Interviewer: A methionine on a helix of the CheY-like chemotaxis protein from Stella sits among the loops and framework of our nanobody.

The target is: MDSASIAGIRIMIVEDEAMITLLLQDMLEEMGCIIAATAAGLDEALAAAETTALDIAILDVNLGGTETYPVADVLRRRGIPYVFSTGYGASTLHADHQGRPTLQKPFVERDLLRCIGQGLGRTAA

The starting nanobody is: QVQLVESGGGLVQAGGSLRLSCAASGYTYLILPTGWYRQAPGKERELVAGITRRRGLTYYADSVKGRFTISRDNAKNTVYLQMNSLKPEDTAVYYCAALVQDEVFKFYWGQGTQVTVSS

Computed backbone of the complex, before any changes:
Amino acid sequence: MDSASIAGIRIMIVEDEAMITLLLQDMLEEMGCIIAATAAGLDEALAAAETTALDIAILDVNLGGTETYPVADVLRRRGIPYVFSTGYGASTLHADHQGRPTLQKPFVERDLLRCIGQGLGRTAA
Amino acid sequence: QVQLVESGGGLVQAGGSLRLSCAASGYTYLILPTGWYRQAPGKERELVAGITRRRGLTYYADSVKGRFTISRDNAKNTVYLQMNSLKPEDTAVYYCAALVQDEVFKFYWGQGTQVTVSS
């Protein structure tokens, strides 16, 4: 899979570490994606998830001790794909979200492309 | 591999200005964002400003918007933080940090430079 396959895709990023948000935004925009929203806290993320026109969201599982599963539930109700990112060290997703694509930190650019493609149902061939 | 060296800290009166520099050496093409964090005594370290290598995207904490400016000099592999209208609450150790692709993206940190703003 190359970056052309996700060009034009509207993405929401939910991440409490702003340097990571900056990294993700830089990489995704270089790939031709549109960053439609960013959020660093749960309330902000819920508000954006309810209203923003999106193709996919990247959700940090844990925002400084607060889990983002409520954001995933909003997106699921809207029929919007989502993927998770996890902090350093493996995390187990709740049963309701098992099997959802996950970007484990630390990662490389290829991992990001693969995770987004999997979330959109576009398998690397 | 990548080394980050800060300079420009010091003591300044409220309302004054300082310019911090973060010079990078090593495999600088692997650096994607570079930023400045600060940590005051008894507080958590916070990102103050950040800038990306490729697209020049910037981030500023709300507490410094309009007063601080981050910039890059690509020829010198240096990132600057211009700090104007300084306040006593800006007193902290300021750390340069970068996310560097070293097999995976990892944080690299400078040793920190003290900024003290007196009333």

What surrounds that methionine?

Designer: It is target M19, covered by binder P33, Y37, L47, L99 and F107, numbering sequentially along each chain. CDR2 faces the acidic target residues D26, E29 and E30, while CDR3 reaches the loop around target P106. All structures and binding effects here are computed, with none tested experimentally. Residues belong to the binder unless I assign them to the target.

Interviewer: Does the G35V and F105W variant bind less or more avidly than the starting parent?

Designer: Far less avidly, by prediction. V35 in CDR1 presses on target M19, which glycine only grazes. In CDR3, W105 trades phenylalanine's backbone hydrogen bond with target F107 for one to target Y88. The pose shifts, and Y37 and L47 leave target M19. Added bulk may be displacing the framework.

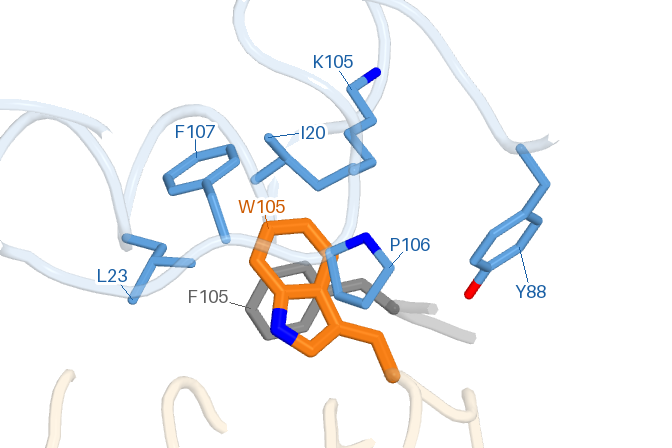
F105W, with the old binder laid onto the new pose, shows the old side chain in gray, the new in orange, and target I20, L23, Y88 and K105 to F107 in blue. Here and below, any dashes link polar atoms that lie close in one sampled model; the description keeps to bonds found in a majority of the models.

Interviewer: P33V with V104T: keep or toss?

Designer: Keep; predicted binding improves, and this becomes the parent. V33 covers target M19 and L23 as proline does, while T104 gives up valine's packing along target P106 to V108. Elsewhere, R55 gains a salt bridge to target D26 and L57 reaches target L22, so the benefit may come indirectly through CDR2.

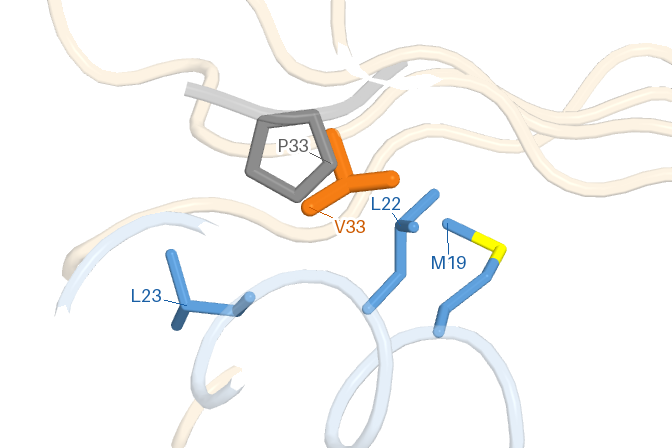
P33V is shown beside target M19, L22 and L23.

Interviewer: Evaluate the effect of Q101P and E103T on affinity.

Designer: No discernible effect is predicted, so the parent stays. Both CDR3 positions only skim the loop around target P106, before and after. F105 picks up target I20 without evident benefit.

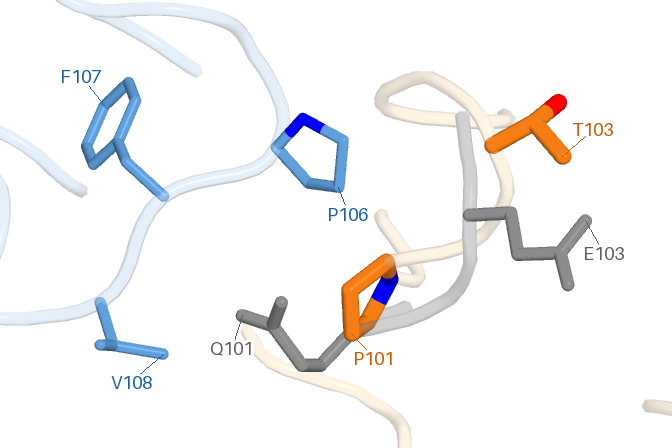
Q101P and E103T appear near target P106, F107 and V108.

Interviewer: How should a variant with Q101P, D102E, E103T and F107T rank against the parent?

Designer: Above it in predicted binding, so all four carry forward. P101 now rests on target P106 and T103 on target Y88, while E102 stays peripheral. The smaller T107 surrenders packing on target E17 and M19, but A97 now meets that methionine and F105 gains target I20. Since Q101P and E103T alone are neutral, D102E or F107T seems necessary, perhaps letting CDR3 settle differently.

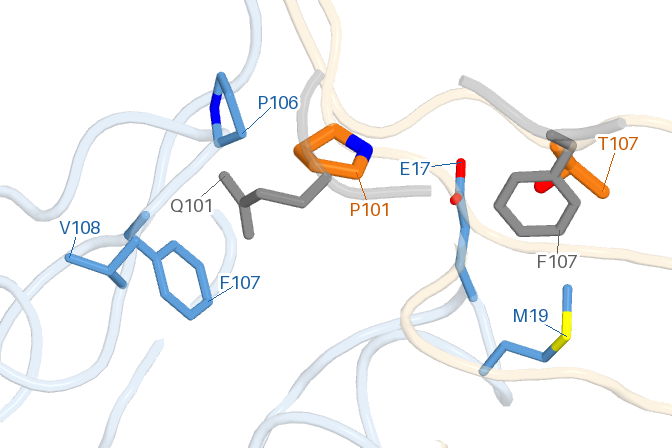
F107T and Q101P are shown with target E17, M19 and P106 to V108.

Interviewer: With Y59F and F105N, is binding less or more avid?

Designer: Far less avid, as modeled. F59 retains tyrosine's contact with target L22. F105, however, lies against target I20, L23 and K105 to F107, and the small, polar asparagine hardly reaches them. Vacating that largely hydrophobic patch is the likely cost.

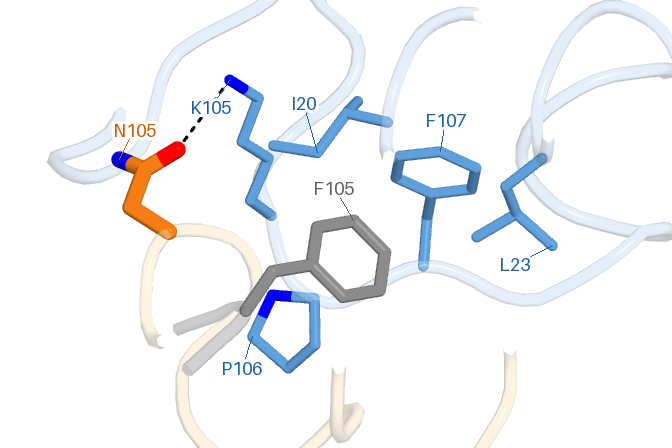
F105N is shown among target I20, L23 and K105 to F107.

Interviewer: V33M, L57Y, L99M and T103R: keep or toss?

Designer: Toss; predicted binding worsens greatly. Y57 adds a hydrogen bond to target E29, but R55 loses its salt bridge there. Both methionines maintain contact with target M19, while R103 leaves target Y88. Longer side chains may disturb the fit, though none can be singled out.

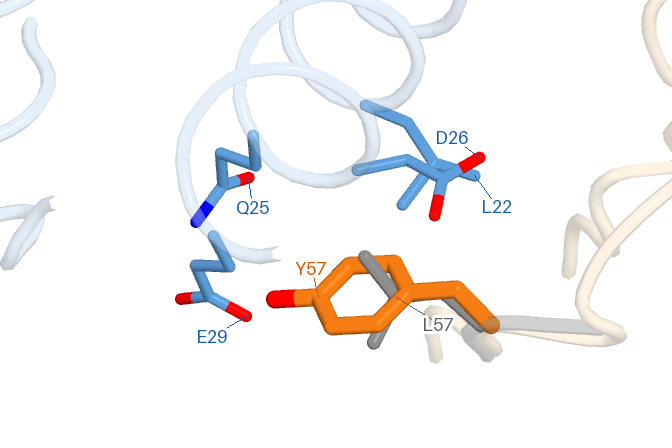
L57Y appears beside target L22, Q25, D26 and E29.

Interviewer: What do L30R, R54K, T104V and T107D do to affinity?

Designer: Computed affinity decreases. Position 30 stays off the interface, and V104 adds target I20. K54 pairs with target E30 instead of target E109, and R55 loses its bridge to the former. D107 loses threonine's light touch on target M19, and its charge may be unwelcome near this acidic helix.

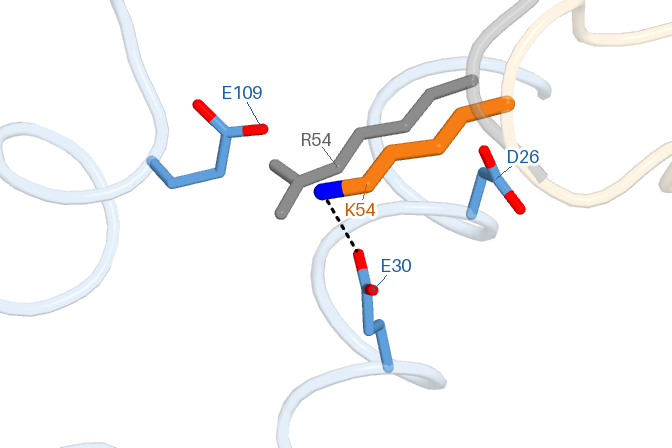
R54K is shown with target D26, E30 and E109.

Interviewer: Where does T103Y with F105G rank?

Designer: Far below the parent in predicted binding. Y103 merely brushes target Y88, where threonine sits snugly. Glycine leaves no side chain to cover target I20 and L23, again suggesting that the phenyl ring is an anchor.

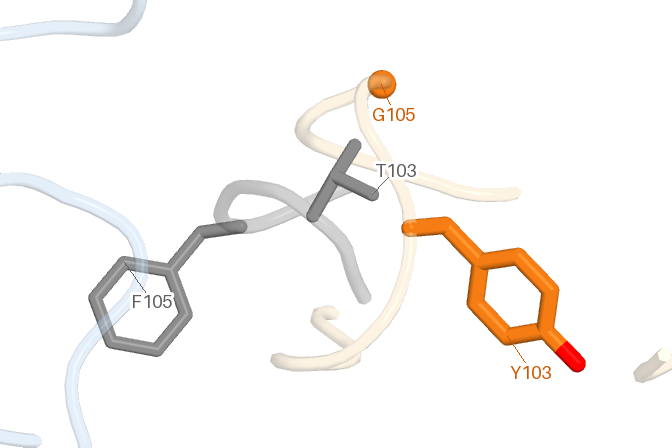
F105G and T103Y appear with the old binder laid onto the new pose and no target residue close enough to draw.

Interviewer: Does the T58L, A98Y, L99V and T104W variant bind less or more avidly?

Designer: Far less avidly, the prediction says. Positions 58 and 98 remain marginal, and V99 keeps target M19 and I20. W104 stays on target Y88 and adds a hydrogen bond to the backbone of target G87, yet A97 and P101 lose their packing. The large rings may distort CDR3.

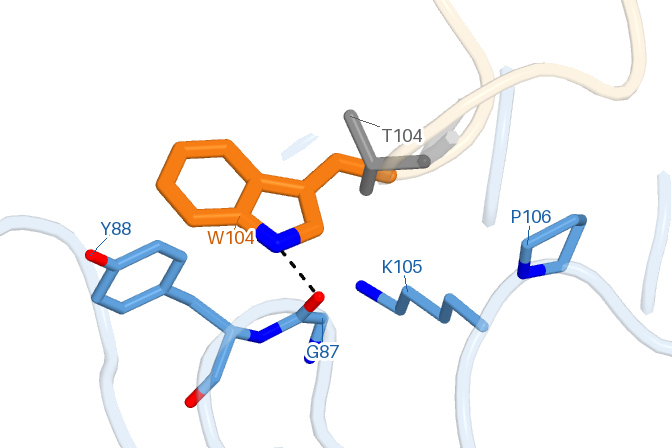
T104W is shown with target G87, Y88, K105 and P106.

Interviewer: R55N and Y59R: keep or toss?

Designer: Either; predicted binding is unaffected, and the parent stays. R55's salt bridges to target D26, E29 and E30 give way to asparagine hydrogen bonds with target D26 and E30. R59 still leans on target L22. A neutral donor apparently can serve these acids, at least alongside R59.

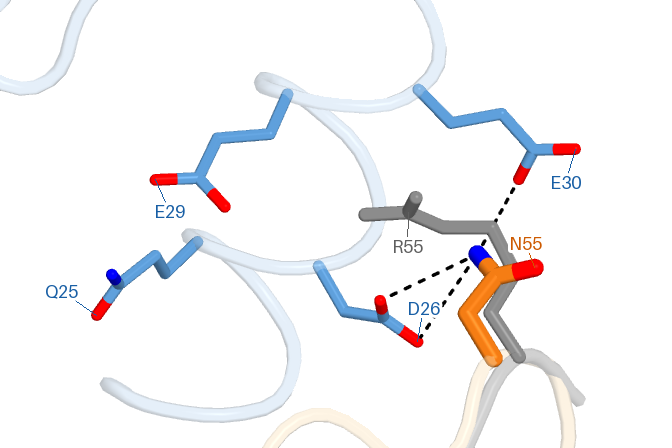
R55N appears with target Q25, D26, E29 and E30.

Interviewer: Evaluate G50Y together with T52K.

Designer: Predicted affinity falls sharply. In the parent's CDR2, G50 lies just off target L22, and T52 contacts that leucine while hydrogen bonding to target D26. There may be no room for large residues, but the variant cannot be placed reliably, so its contacts are unknown.

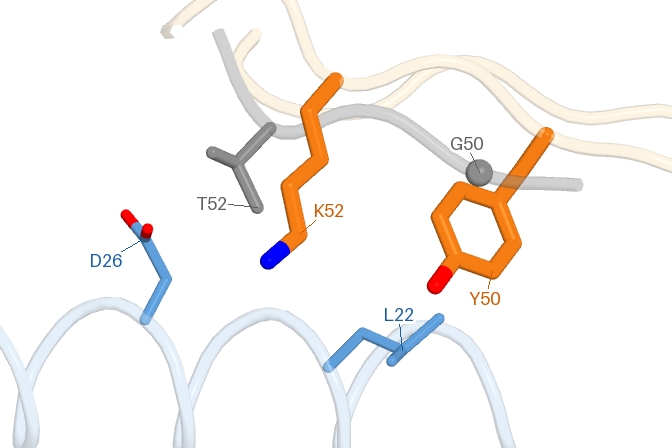
T52K and G50Y are shown with target L22 and D26.

Interviewer: How does a variant with G35K, G50L, L99F and F105Y rank?

Designer: Far below the parent, as computed. K35 and L50 press on target M19 and L22 respectively, which the glycines only graze. F99 swaps target I20 for L23, and Y105 hydrogen bonds to the backbone of target F107. Meanwhile Y37 and L47 lose target M19, as in the G35V variant, suggesting that filling position 35 pushes the framework away.

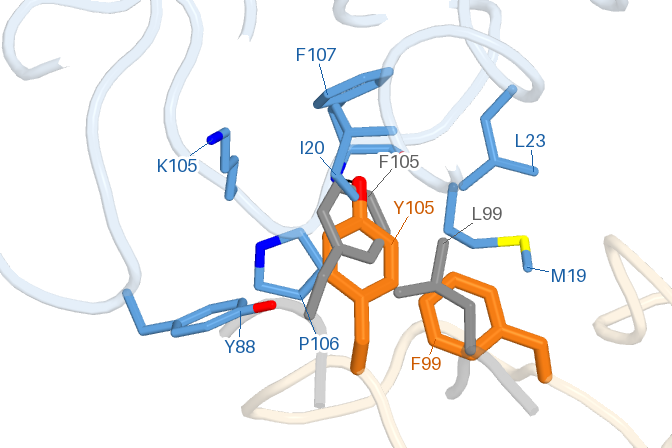
F105Y and L99F appear among target M19, I20, L23, Y88 and K105 to F107.

Interviewer: Is binding less or more avid with L30N, R53K, R54K and P101L?

Designer: About equally avid in the model. Positions 30 and 53 make no lasting contact, and L101 takes over proline's place on target P106. K54 bridges target E30 as well as E109, while R55 lets go of target E30, possibly an even exchange.

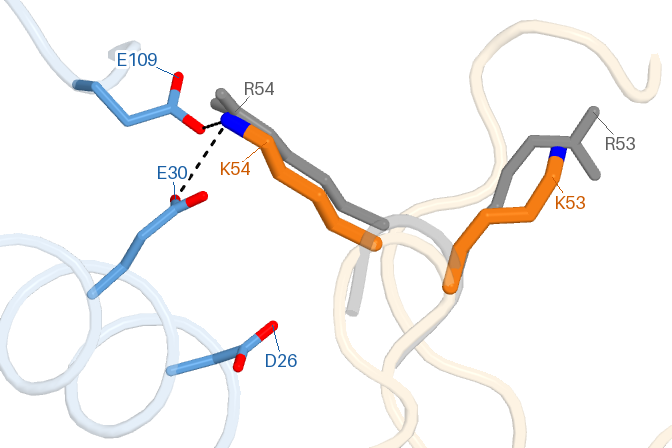
R54K and R53K are shown with target D26, E30 and E109.

Interviewer: Just R54K and T104V: keep or toss?

Designer: Either; expected binding is unchanged. K54 again takes target E30 from R55, and V104 slips off target Y88. This points to L30R or T107D as the liability in the earlier variant containing all four.

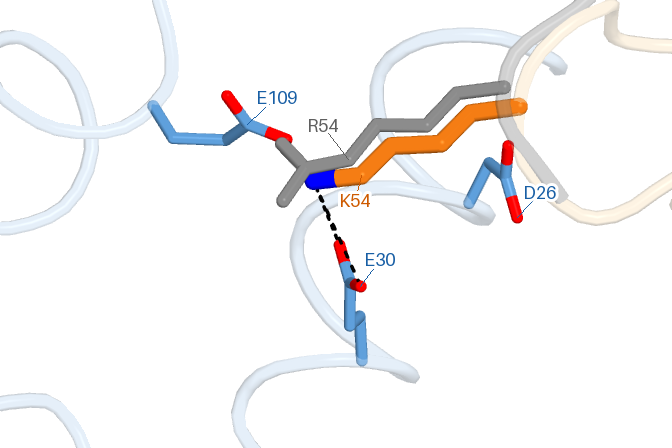
R54K appears beside target D26, E30 and E109.

Interviewer: How do I51L and A97R affect affinity?

Designer: Modeled affinity decreases. Position 51 loses a faint contact with target L22. R97 stays on target M19 and gains a salt bridge to target E17, but L47 loses target A18 and M19. The new ion pair seemingly fails to repay that framework packing.

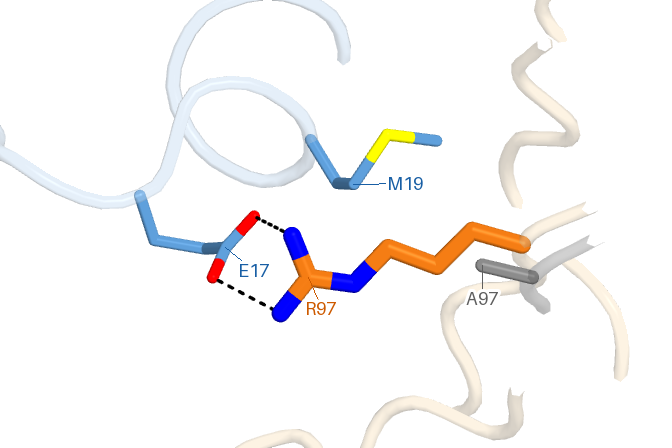
A97R is shown with target E17 and M19.

Interviewer: Where would you rank L32M, T52Y, R54H and T103L together?

Designer: Far below the parent in predicted binding. M32 loosens from target L23, Y52 loses threonine's hydrogen bond to target D26, H54 drops the bridge to target E109, and L103 leaves target Y88. Any of these losses could contribute.

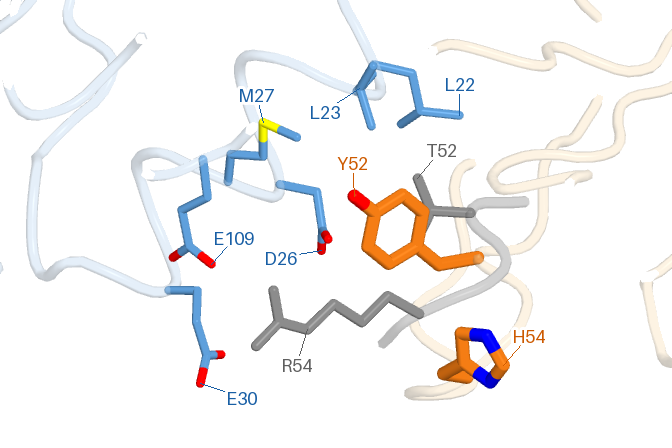
T52Y and R54H appear with target L22, L23, D26, M27, E30 and E109.

Interviewer: Does the L30R, R53K, R54K and P101L variant bind less or more avidly?

Designer: About equally, by prediction. R30 and K53 remain clear of the target, K54 adds target E30 at R55's expense, and L101 holds target P106. With L30R tolerated here, T107D becomes the likelier cause of that earlier decline.

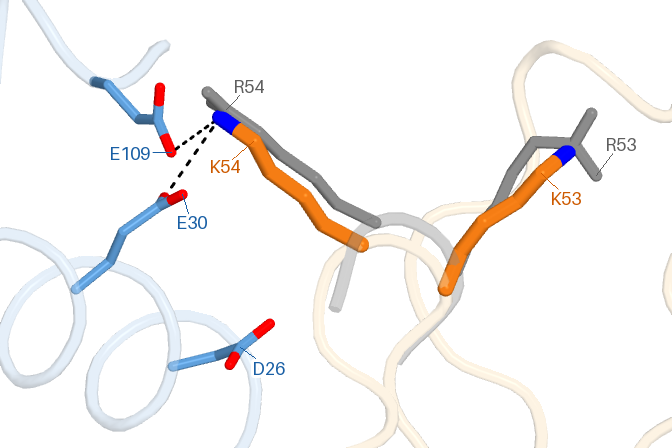
R54K and R53K appear near target D26, E30 and E109.

Interviewer: Which design is best overall?

Designer: The one carrying P33V, Q101P, D102E, E103T, V104T and F107T. It is predicted to bind far better than the start, with a confidently modeled interface.

Its sequence is: QVQLVESGGGLVQAGGSLRLSCAASGYTYLILVTGWYRQAPGKERELVAGITRRRGLTYYADSVKGRFTISRDNAKNTVYLQMNSLKPEDTAVYYCAALVPETTFKTYWGQGTQVTVSS

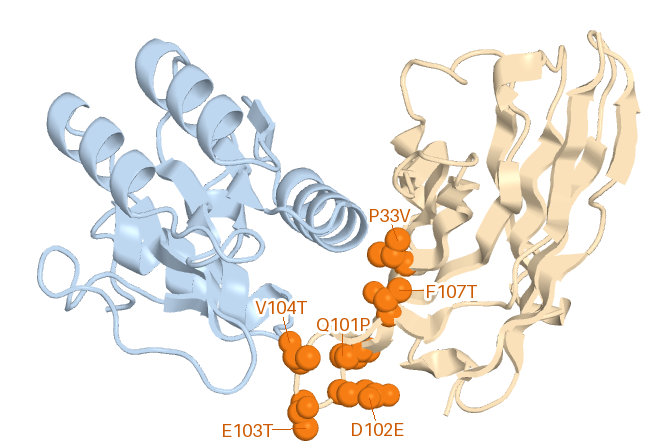
The final complex shows the target in pale blue and the binder in pale orange, with side chains that differ from the start as orange spheres.

Interviewer: What does this target want from a binder?

Designer: The predictions favor close hydrophobic cover of target M19, I20 and L23, supplied by L32, V33, Y37, L47, A97, L99 and F105. Every variant replacing F105 fares far worse, although each carries other substitutions too. Compact P101, T103 and T104 suit the loops at target P106 and Y88.

At the acidic end of the target helix, they favor a small hydrogen bonding residue at 52, arginine or lysine at 54, and a hydrogen bond donor at 55, with L57 lying on target L22. Positions 30 and 53 tolerate the changes tried.

They argue against enlarging G35, G50, T52 or A97, and probably against aspartate at binder position 107. An extra hydrogen bond or salt bridge does not appear to compensate for disturbed packing around target M19.